A helical surface that mixes oily side chains with charged ones asks two things of a binder: cover the hydrophobic parts, and give polar groups a partner for the water they lose. That is the problem facing a nanobody against this plasmid stabilization protein from Hyphomicrobiales. No binding experiment backs what follows, as structures and outcomes alike are computed predictions.

The target: MTAKPIVPRQSARGDVENAVDYYAHTAGAQIAIGFIDALQSTYTLIAERPASGSLRYAYELGLLDLRCTTIRGFPYVIFYLERADHVDVWRVLHAKQDIPAWLQGSEASDQLRI

The starting nanobody: QWQLVESGGGLVQAGGSLRLSCTASGFTFSTAVMGWYRQTAGNEREWVAFITTRGNAYYADSVKGRFTISRDNAKNTVYLQMNSLKPEDTAVYYCAATRGIEDGGYYWYRTYWGQGTPVTVSS

This is the structural model for those sequences.
């Protein structure tokens, strides 16, 4: 089985930068490094099995193919869409942020049109 | 193709100061989290400080208040100002860069290391 490459959007890369700053500030550098390692492991799982992610938000928000996977050991969720030749990673968000409101905003609708 | 080059190490008496520099090439410096680590003989490498892409700085407890990390993105350089040096600060100091790369169809976060610059603090 050939893994699909992970292609994070600019927004997802920015979300990761925000999370690193957050953990470095609140919990220390070792925890921030641990977040990066956990993110990398989760990207590998998604690349190998893109259909394994949850459709938890897809129906509720009208985004039928949007999948999510929680980063083990951290309260962060990776949102992605499986494309024919790659995994299109949209966001990496804290689970307690208002994820449904974000997904219902014009930004999420614009991402779907791309 | 990437390179990290440390400089500014040397011999200094306790209570003195040194400024380490690390100049980067071969990658987009502004997208990397830059850090300093140190290693003494027979021990594992110890984290000292890092500075995020947004310029926020973080320090190990053993150096807090004495060391300052900064970055100059225009010069692709990260600095470590070391004040009030102690003999226990004696180590080889390594510059490190952590950034996202696309490799082999995967997106990876990789840490790249310099060759190190020795610092000796005598009593």
């Amino acid at each position: 089985m050939t893994a699909k490459p992970i292609v994070p959007r600019q927004s997802a890369r920015g979300d990761v930068e925000n999370a690193v700053d957050y953990y470095a500030h609140t919990a220390g550098a070792q925890i921030a490094i641990g977040f990066i390692d956990a993110l990398q492991s989760t990207y590998t799982l998604i690349a190998e099995r893109p259909a394994s992610g949850s459709l938890r938000y897809a129906y509720e928000l009208g985004l039928l193919d949007l999948r999510c996977t929680t980063i083990r050991g951290f309260p962060y969720v990776i949102f992605y869409l499986e494309r024919a030749d790659h995994v299109d990673v949209w966001r990496v968000l804290h689970a307690k942020q208002d994820i449904p409101a974000w997904l219902q905003g014009s930004e999420a609708s614009d991402q779907l049109r791309i | 193709q990437w390179q990290l080059v440390e400089s500014g190490g040397g011999l200094v008496q306790a209570g003195g100061s040194l400024r380490l520099s690390c100049t980067a090439s071969g990658f987009t410096f502004s997208t990397a989290v830059m850090g300093w680590y140190r290693q003494t003989a027979g021990n594992e490498r110890e984290w000292v400080a890092f500075i995020t892409t947004r310029g926020n700085a973080y320090y190990a407890d053993s150096v807090k208040g004495r060391f300052t990390i900064s970055r100059d993105n225009a010069k692709n350089t990260v600095y470590l100002q070391m004040n009030s040096l102690k003999p226990e600060d004696t180590a080889v100091y390594y510059c490190a860069a952590t950034r996202g790369i696309e490799d082999g169809g995967y997106y990876w976060y990789r840490t790249y290391w310099g060759q190190g610059t020795p610092v000796t603090v005598s009593s």

Residues are numbered sequentially along each chain, without an antibody numbering scheme. Each round alters the working design, the best one so far.

## Round 1: Tyr109 to Asn

In the binder's CDR3 loop, Tyr109 rests against target Val16, Ile36 and Leu39, and its backbone hydrogen-bonds to Gln40. Is Asn here affinity-enhancing, affinity-reducing or neutral?

Prediction: Affinity-reducing. No reliable pose emerges, but a small polar amide probably covers this hydrophobic patch poorly.

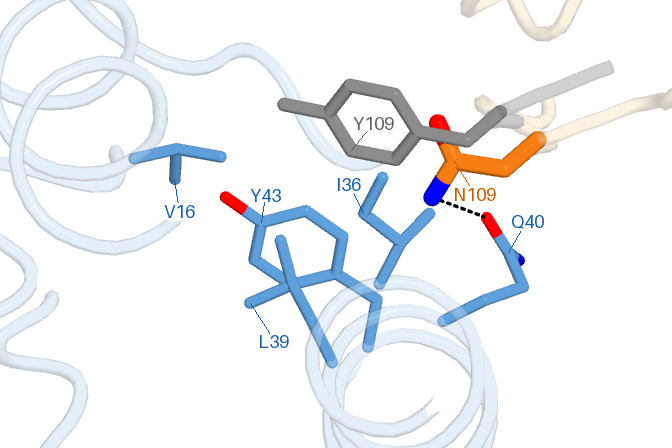
Tyr109 (gray) to Asn (orange), with target Val16, Ile36, Leu39 and Gln40 in blue. Dashes in these pictures mark polar contacts in a single prediction; the text counts only contacts that most of the models share.

## Round 2: Tyr109 to Met

If hydrophobic Met replaces Tyr109 against the same patch, is the complex more or less stable?

Prediction: Less stable. Its contacts are uncertain, but the result suggests that a flexible, oily chain cannot substitute for a broad ring.

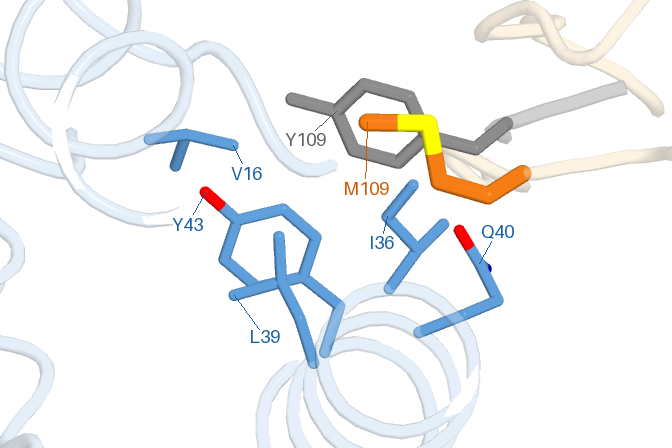
Tyr109 to Met, with target Val16, Ile36 and Leu39.

## Round 3: Asn56 to Leu, Tyr58 to Phe

In CDR2, Asn56 grazes target Asp21, while Tyr58 hydrogen-bonds to that residue's backbone and lies against Ala24 and His25. What happens to binding with Leu56 and Phe58?

Prediction: It weakens. The variant cannot be placed reliably. Both replacements remove polar groups near Asp21, so either could be responsible.

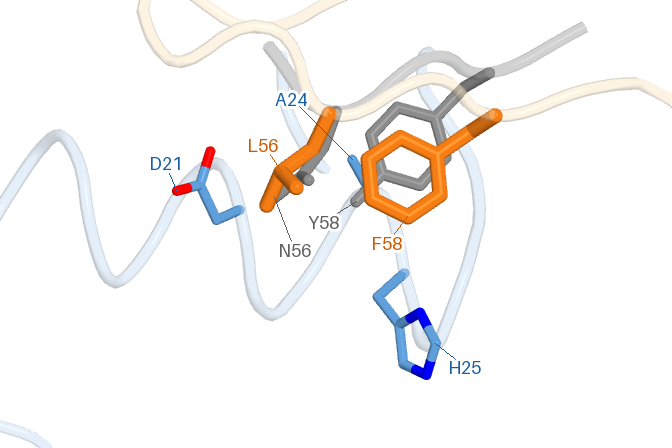
Asn56 to Leu and Tyr58 to Phe, with target Asp21, Ala24 and His25.

## Round 4: Asn56 to Asp, Tyr107 to Ile

Asn56 borders target Asp21. CDR3's Tyr107 contacts target Ile6, Pro8, Arg13 and Tyr43, and its backbone bonds to Gln40. Would a variant with Asp56 and Ile107 bind more weakly or more strongly?

Prediction: More weakly, most likely. With no dependable structure, charge repulsion from Asp21 and loss of the ring are both plausible causes.

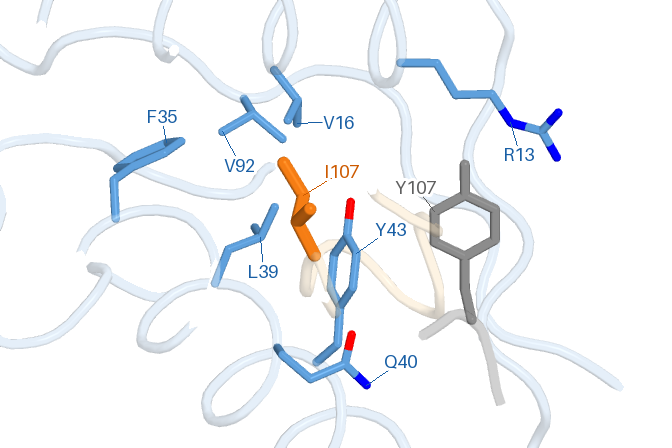
Tyr107 to Ile, overlaid on the earlier pose, with target Arg13, Gln40 and Tyr43.

## Round 5: Arg54 to Thr, Trp108 to His

CDR2's Arg54 hydrogen-bonds to target Asn18 and forms a salt bridge with Asp21. CDR3's Trp108 leans on target Gln40. Do Thr54 and His108 enhance affinity, reduce it or leave it alone?

Prediction: They are about neutral, and are not kept. The new contacts are unknown, but neither original side chain appears indispensable, unless the effects cancel.

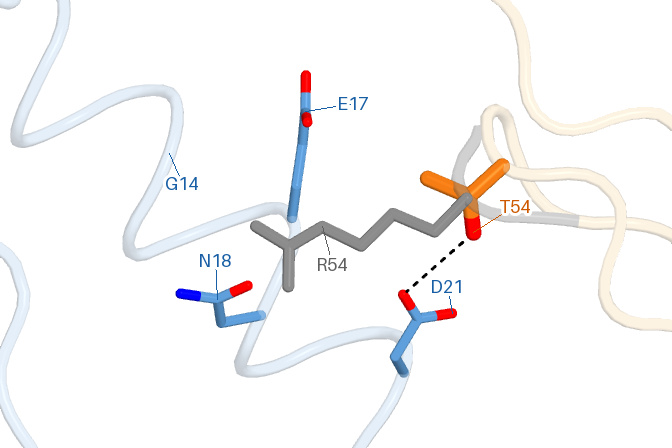
Arg54 to Thr, with target Glu17, Asn18 and Asp21.

## Round 6: Tyr109 to Thr

Tyr109 covers target Val16, Ile36 and Leu39. Does Thr make the complex more or less stable?

Prediction: Less stable. The pose is unresolved, but Thr, like Asn and Met, lacks the ring that seems to suit this patch.

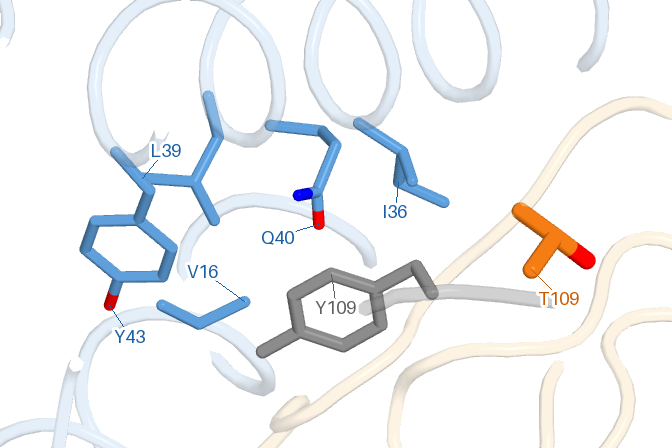
Tyr109 to Thr, with target Val16, Ile36 and Leu39.

## Round 7: Tyr58 to His

Tyr58 spans target Asp21, Ala24 and His25. What happens to binding if we go with His?

Prediction: It gets weaker. The geometry is uncertain, though the shorter His may be unable to reach Asp21 while covering the other two.

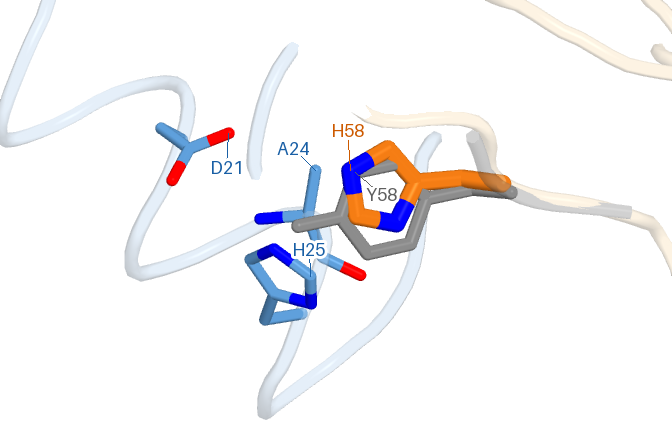
Tyr58 to His, with target Asp21, Ala24 and His25.

## Round 8: Thr53 to Gly, Tyr107 to Phe

CDR2's Thr53 skims target Glu17, and Tyr107 sits among target Ile6, Pro8, Arg13 and Tyr43. Would Gly53 with Phe107 make binding weaker or stronger?

Prediction: Probably neither, so the working design stays. There is no trustworthy pose, but the tie hints that the hydroxyl of Tyr107 is expendable.

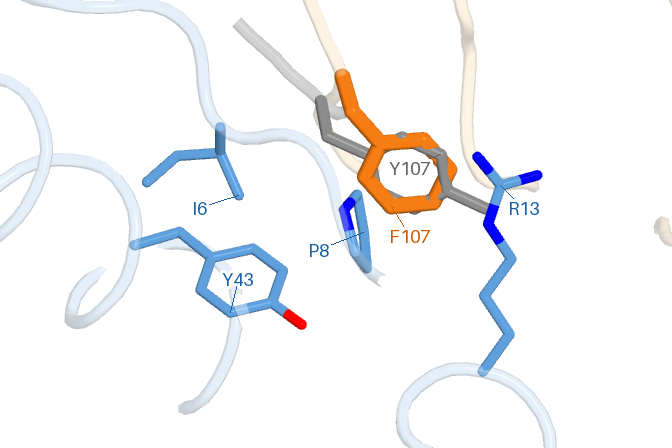
Tyr107 to Phe, with target Ile6, Pro8, Arg13 and Tyr43.

## Round 9: Thr52 to Tyr, Arg54 to Ser

CDR2's Thr52 hydrogen-bonds to target Asp21, and Arg54 engages both Asn18 and Asp21. Is the pairing of Tyr52 and Ser54 affinity-enhancing, affinity-reducing or neutral?

Prediction: Affinity-reducing. Contacts cannot be assigned, but Tyr may crowd a snug spot while Ser gives up a favorable charge.

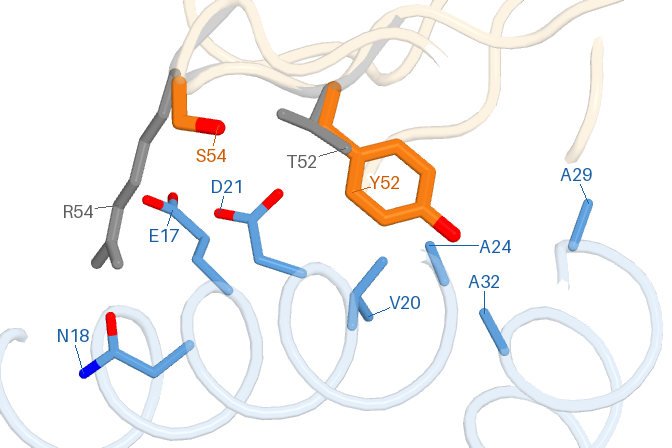
Thr52 to Tyr and Arg54 to Ser, overlaid on the earlier pose, with target Asn18, Val20 and Asp21.

## Round 10: Phe50 to Pro

Phe50, at the start of CDR2, covers target Ala24 and Ala29. With Pro there, is the complex more or less stable?

Prediction: Less stable. No clear pose results. Pro removes the aromatic surface and may also distort the binder's backbone.

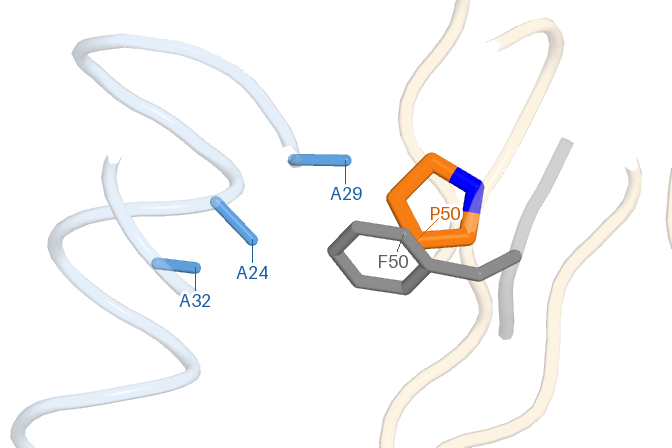
Phe50 to Pro, with target Ala24, Ala29 and Ala32.

## Round 11: Asn56 to Lys, Gly105 to Met

Asn56 lies at the edge of target Asp21, and CDR3's Gly105 makes a main-chain hydrogen bond with target Ile6. What happens to binding with Lys56 and Met105?

Prediction: It weakens. The arrangement is uncertain. Lys could complement Asp21 in principle, but it may fit poorly, or the loop may need glycine's flexibility.

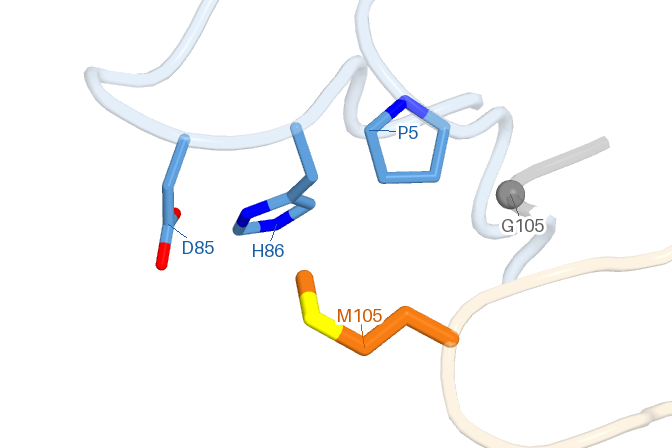
Gly105 to Met, overlaid on the earlier pose, with target Pro5, Asp85 and His86.

## Round 12: Trp108 to Tyr

Trp108 presses against target Gln40. Would Tyr make binding weaker or stronger?

Prediction: Stronger, most likely, and Tyr108 joins the working design. It only brushes Gln40, but binder Phe50 gains target Ile33, and binder Tyr106 trades target Ala47 for Pro5. Binder Tyr107 loses its backbone bond to Gln40. The smaller ring may let the whole interface settle differently.

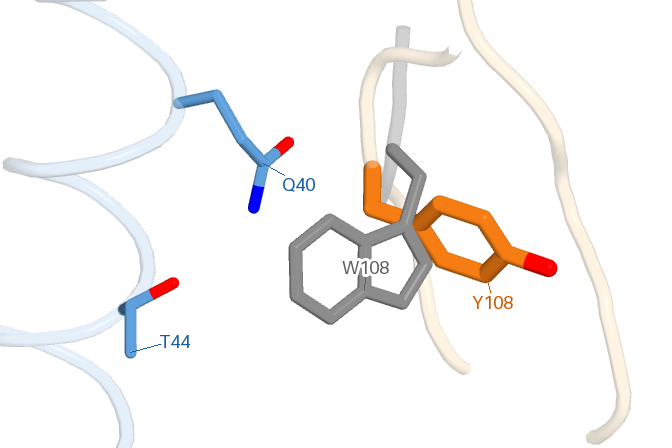
Trp108 to Tyr, with target Gln40 and Thr44.

## Round 13: Arg54 to Ser, Tyr108 to Arg

Arg54 now lies along target Glu17 and Asn18, bonding to the latter, while Tyr108 just reaches Gln40. Are Ser54 and Arg108 together affinity-enhancing, affinity-reducing or neutral?

Prediction: Affinity-reducing. Ser54 hydrogen-bonds to target Asp21, Arg108 rests on Gln40, and binder Tyr106 regains Ala47. These gains may not repay the lost contact with Glu17 and Asn18, though either replacement could be the cause.

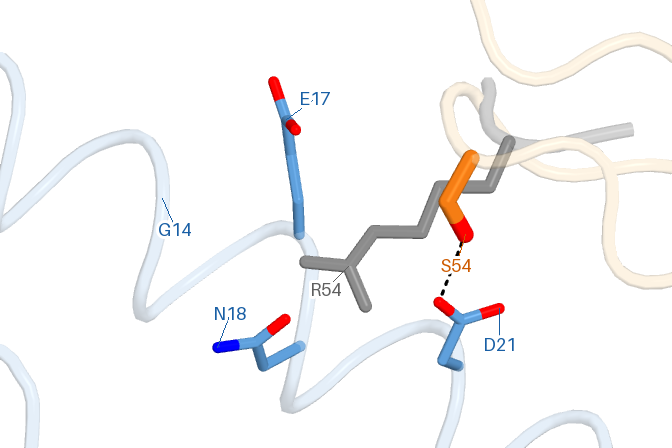
Arg54 to Ser, with target Glu17, Asn18 and Asp21.

## Round 14: Tyr106 to Ser

CDR3's Tyr106 sits against target Pro5. If Ser goes in, is the complex more or less stable?

Prediction: More stable, and Ser106 is kept. It still touches Pro5 and adds a hydrogen bond to the target's Ile6 backbone, although binder Tyr107 loses target Tyr43. Either the new bond or the reduced bulk could explain the gain.

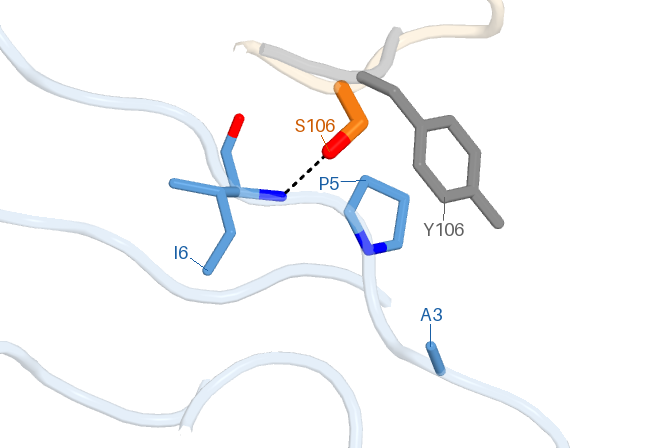
Tyr106 to Ser, with target Ala3, Pro5 and Ile6.

## Round 15: Val33 to Asn, Tyr107 to Phe

CDR1's Val33 grazes target Val20. Tyr107 now pairs its backbone with target Ile6 and contacts Pro8 and Arg13. What happens to binding with Asn33 and Phe107?

Prediction: It improves, and both carry forward. Phe107 keeps those contacts and recovers target Tyr43, while Asn33 lightly touches Val20 and Ile36. Better ring packing is plausible, but Phe107 was also part of the tie in round 8, so it cannot take sole credit.

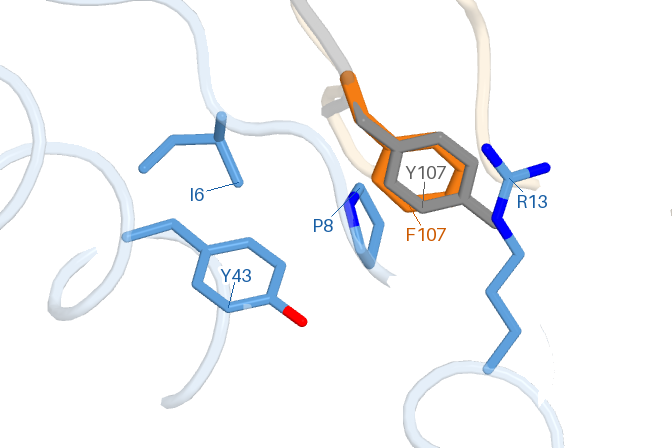
Tyr107 to Phe, with target Ile6, Pro8, Arg13 and Tyr43.

## Round 16: Thr52 to Ile, Arg54 to Tyr

Target Asp21 has a hydrogen bond from Thr52 and a salt bridge from Arg54, which also contacts Glu17 and Asn18. Would Ile52 with Tyr54 make binding weaker or stronger?

Prediction: Much weaker, most likely. Tyr54 still touches Glu17 and bonds to Asn18, but Ile52 meets Asp21 with only hydrocarbon. Covering a carboxylate while removing its polar partners is probably costly.

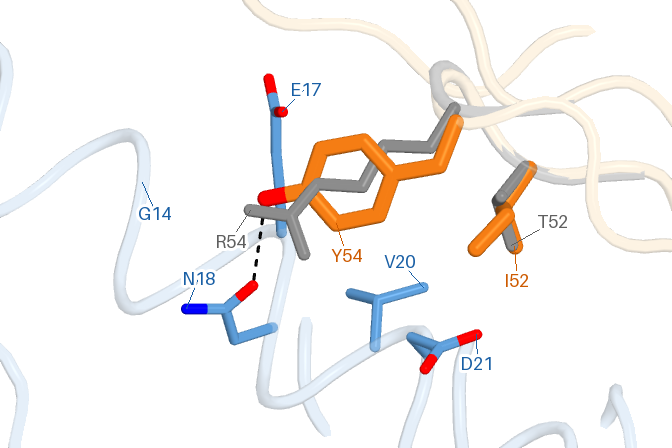
Thr52 to Ile and Arg54 to Tyr, with target Glu17, Asn18 and Asp21.

## Round 17: Thr52 to Asn, Thr53 to Arg

Thr52 nestles against target Asp21 and bonds to it, while Thr53 hardly reaches Glu17. Do Asn52 and Arg53 enhance affinity, reduce it or leave it alone?

Prediction: They reduce it sharply. Asn52 keeps the hydrogen bond and Arg53 gains a salt bridge to Glu17, but Asp21 loses its close fit with position 52 and a bond that binder Asn56 has been making. Disturbing that network may outweigh the new charge pair.

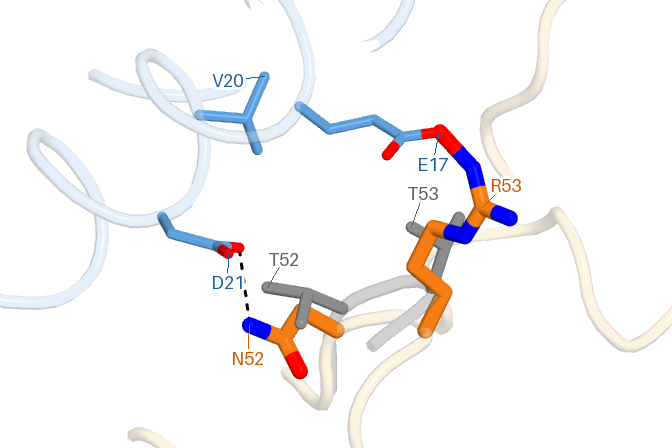
Thr52 to Asn and Thr53 to Arg, with target Glu17, Val20 and Asp21.

## Round 18: Arg54 to Asn, Ser106 to Tyr

Arg54 engages target Glu17, Asn18 and Asp21, and Ser106 meets target Pro5 and Ile6. With Asn54 and Tyr106, is the complex more or less stable?

Prediction: Less stable. Asn54 makes only a hydrogen bond to Asp21. Tyr106 touches Pro5, but neither it nor Phe107 bonds to Ile6, and binder Tyr109 loses target Val16 and Tyr43. The restored bulk may displace CDR3, though Asn54 could contribute too.

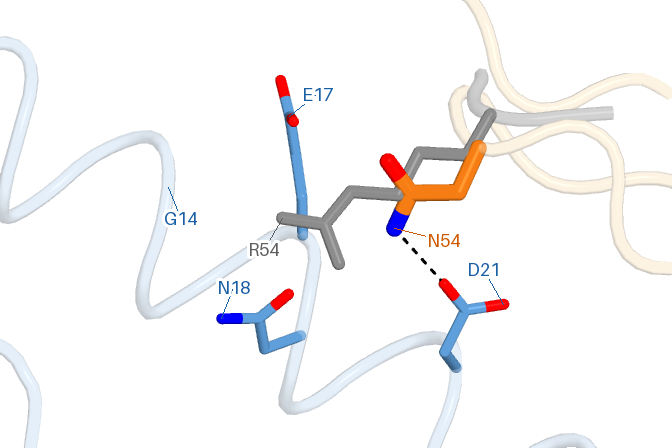
Arg54 to Asn, with target Glu17, Asn18 and Asp21.

## Round 19: Ser106 to Gly, Thr111 to Ser

Ser106 touches target Pro5 and bonds to Ile6, while CDR3's Thr111 has no lasting target contact. What happens to binding with Gly106 and Ser111?

Prediction: It improves, and both are kept. Gly106 only skims Pro5 and Ile6, and Ser111 still lacks a regular partner. Binder Asn56 closes against target Asp21, while Tyr109 loses Val16 and Tyr43. These contacts do not readily explain the gain, which might reflect a more relaxed loop.

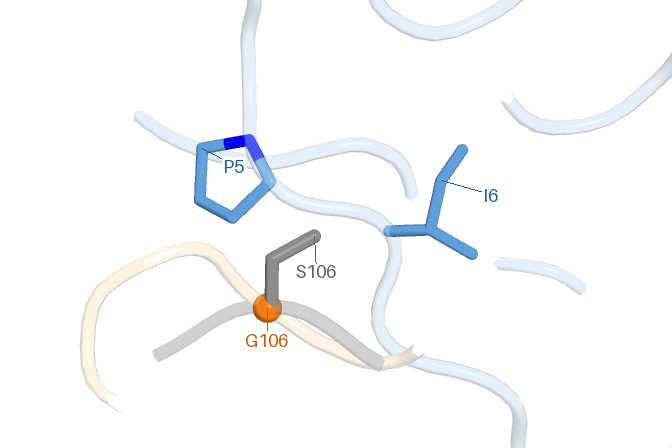
Ser106 to Gly, with target Pro5 and Ile6.

## What this target wants

The best design comes from round 19 and is predicted to bind far better than the start, with a confidently modelled interface. It carries Val33 to Asn, Tyr106 to Gly, Tyr107 to Phe, Trp108 to Tyr and Thr111 to Ser.

Its sequence: QWQLVESGGGLVQAGGSLRLSCTASGFTFSTANMGWYRQTAGNEREWVAFITTRGNAYYADSVKGRFTISRDNAKNTVYLQMNSLKPEDTAVYYCAATRGIEDGGGFYYRSYWGQGTPVTVSS

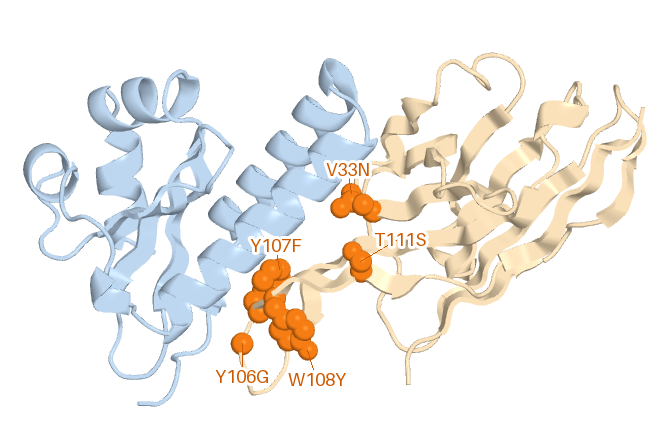
The final complex, with the target pale blue, the binder pale orange and side chains that differ from the start as orange spheres.

The predictions favor aromatic rings over the target's hydrophobic patches. Binder Phe50 covers target Val20, Ala24, Ala29 and Ile33, with framework Trp47 and CDR3's Thr98 extending the coverage. Binder Tyr109 lies on target Ile36 and Leu39 and bonds through its backbone to Gln40. Binder Phe107 meets target Pro8, Arg13 and Tyr43 while pairing its backbone with Ile6.

Around target Asp21, they favor closely fitted hydrogen-bond donors: binder Thr52, Asn56 and Tyr58. Nearby, binder Arg54 ends up bonded to target Asn18 and salt-bridged to Glu17, although one variant without it holds level.

Within CDR3, the predictions favor less bulk on either side of Phe107, with a small residue at 106 and Tyr rather than Trp at 108. They argue against Pro at 50, His at 58 and giving up the ring at 109. The largest predicted losses come from paired replacements that include Thr52, so the polar network around Asp21 looks like the riskiest place to disturb.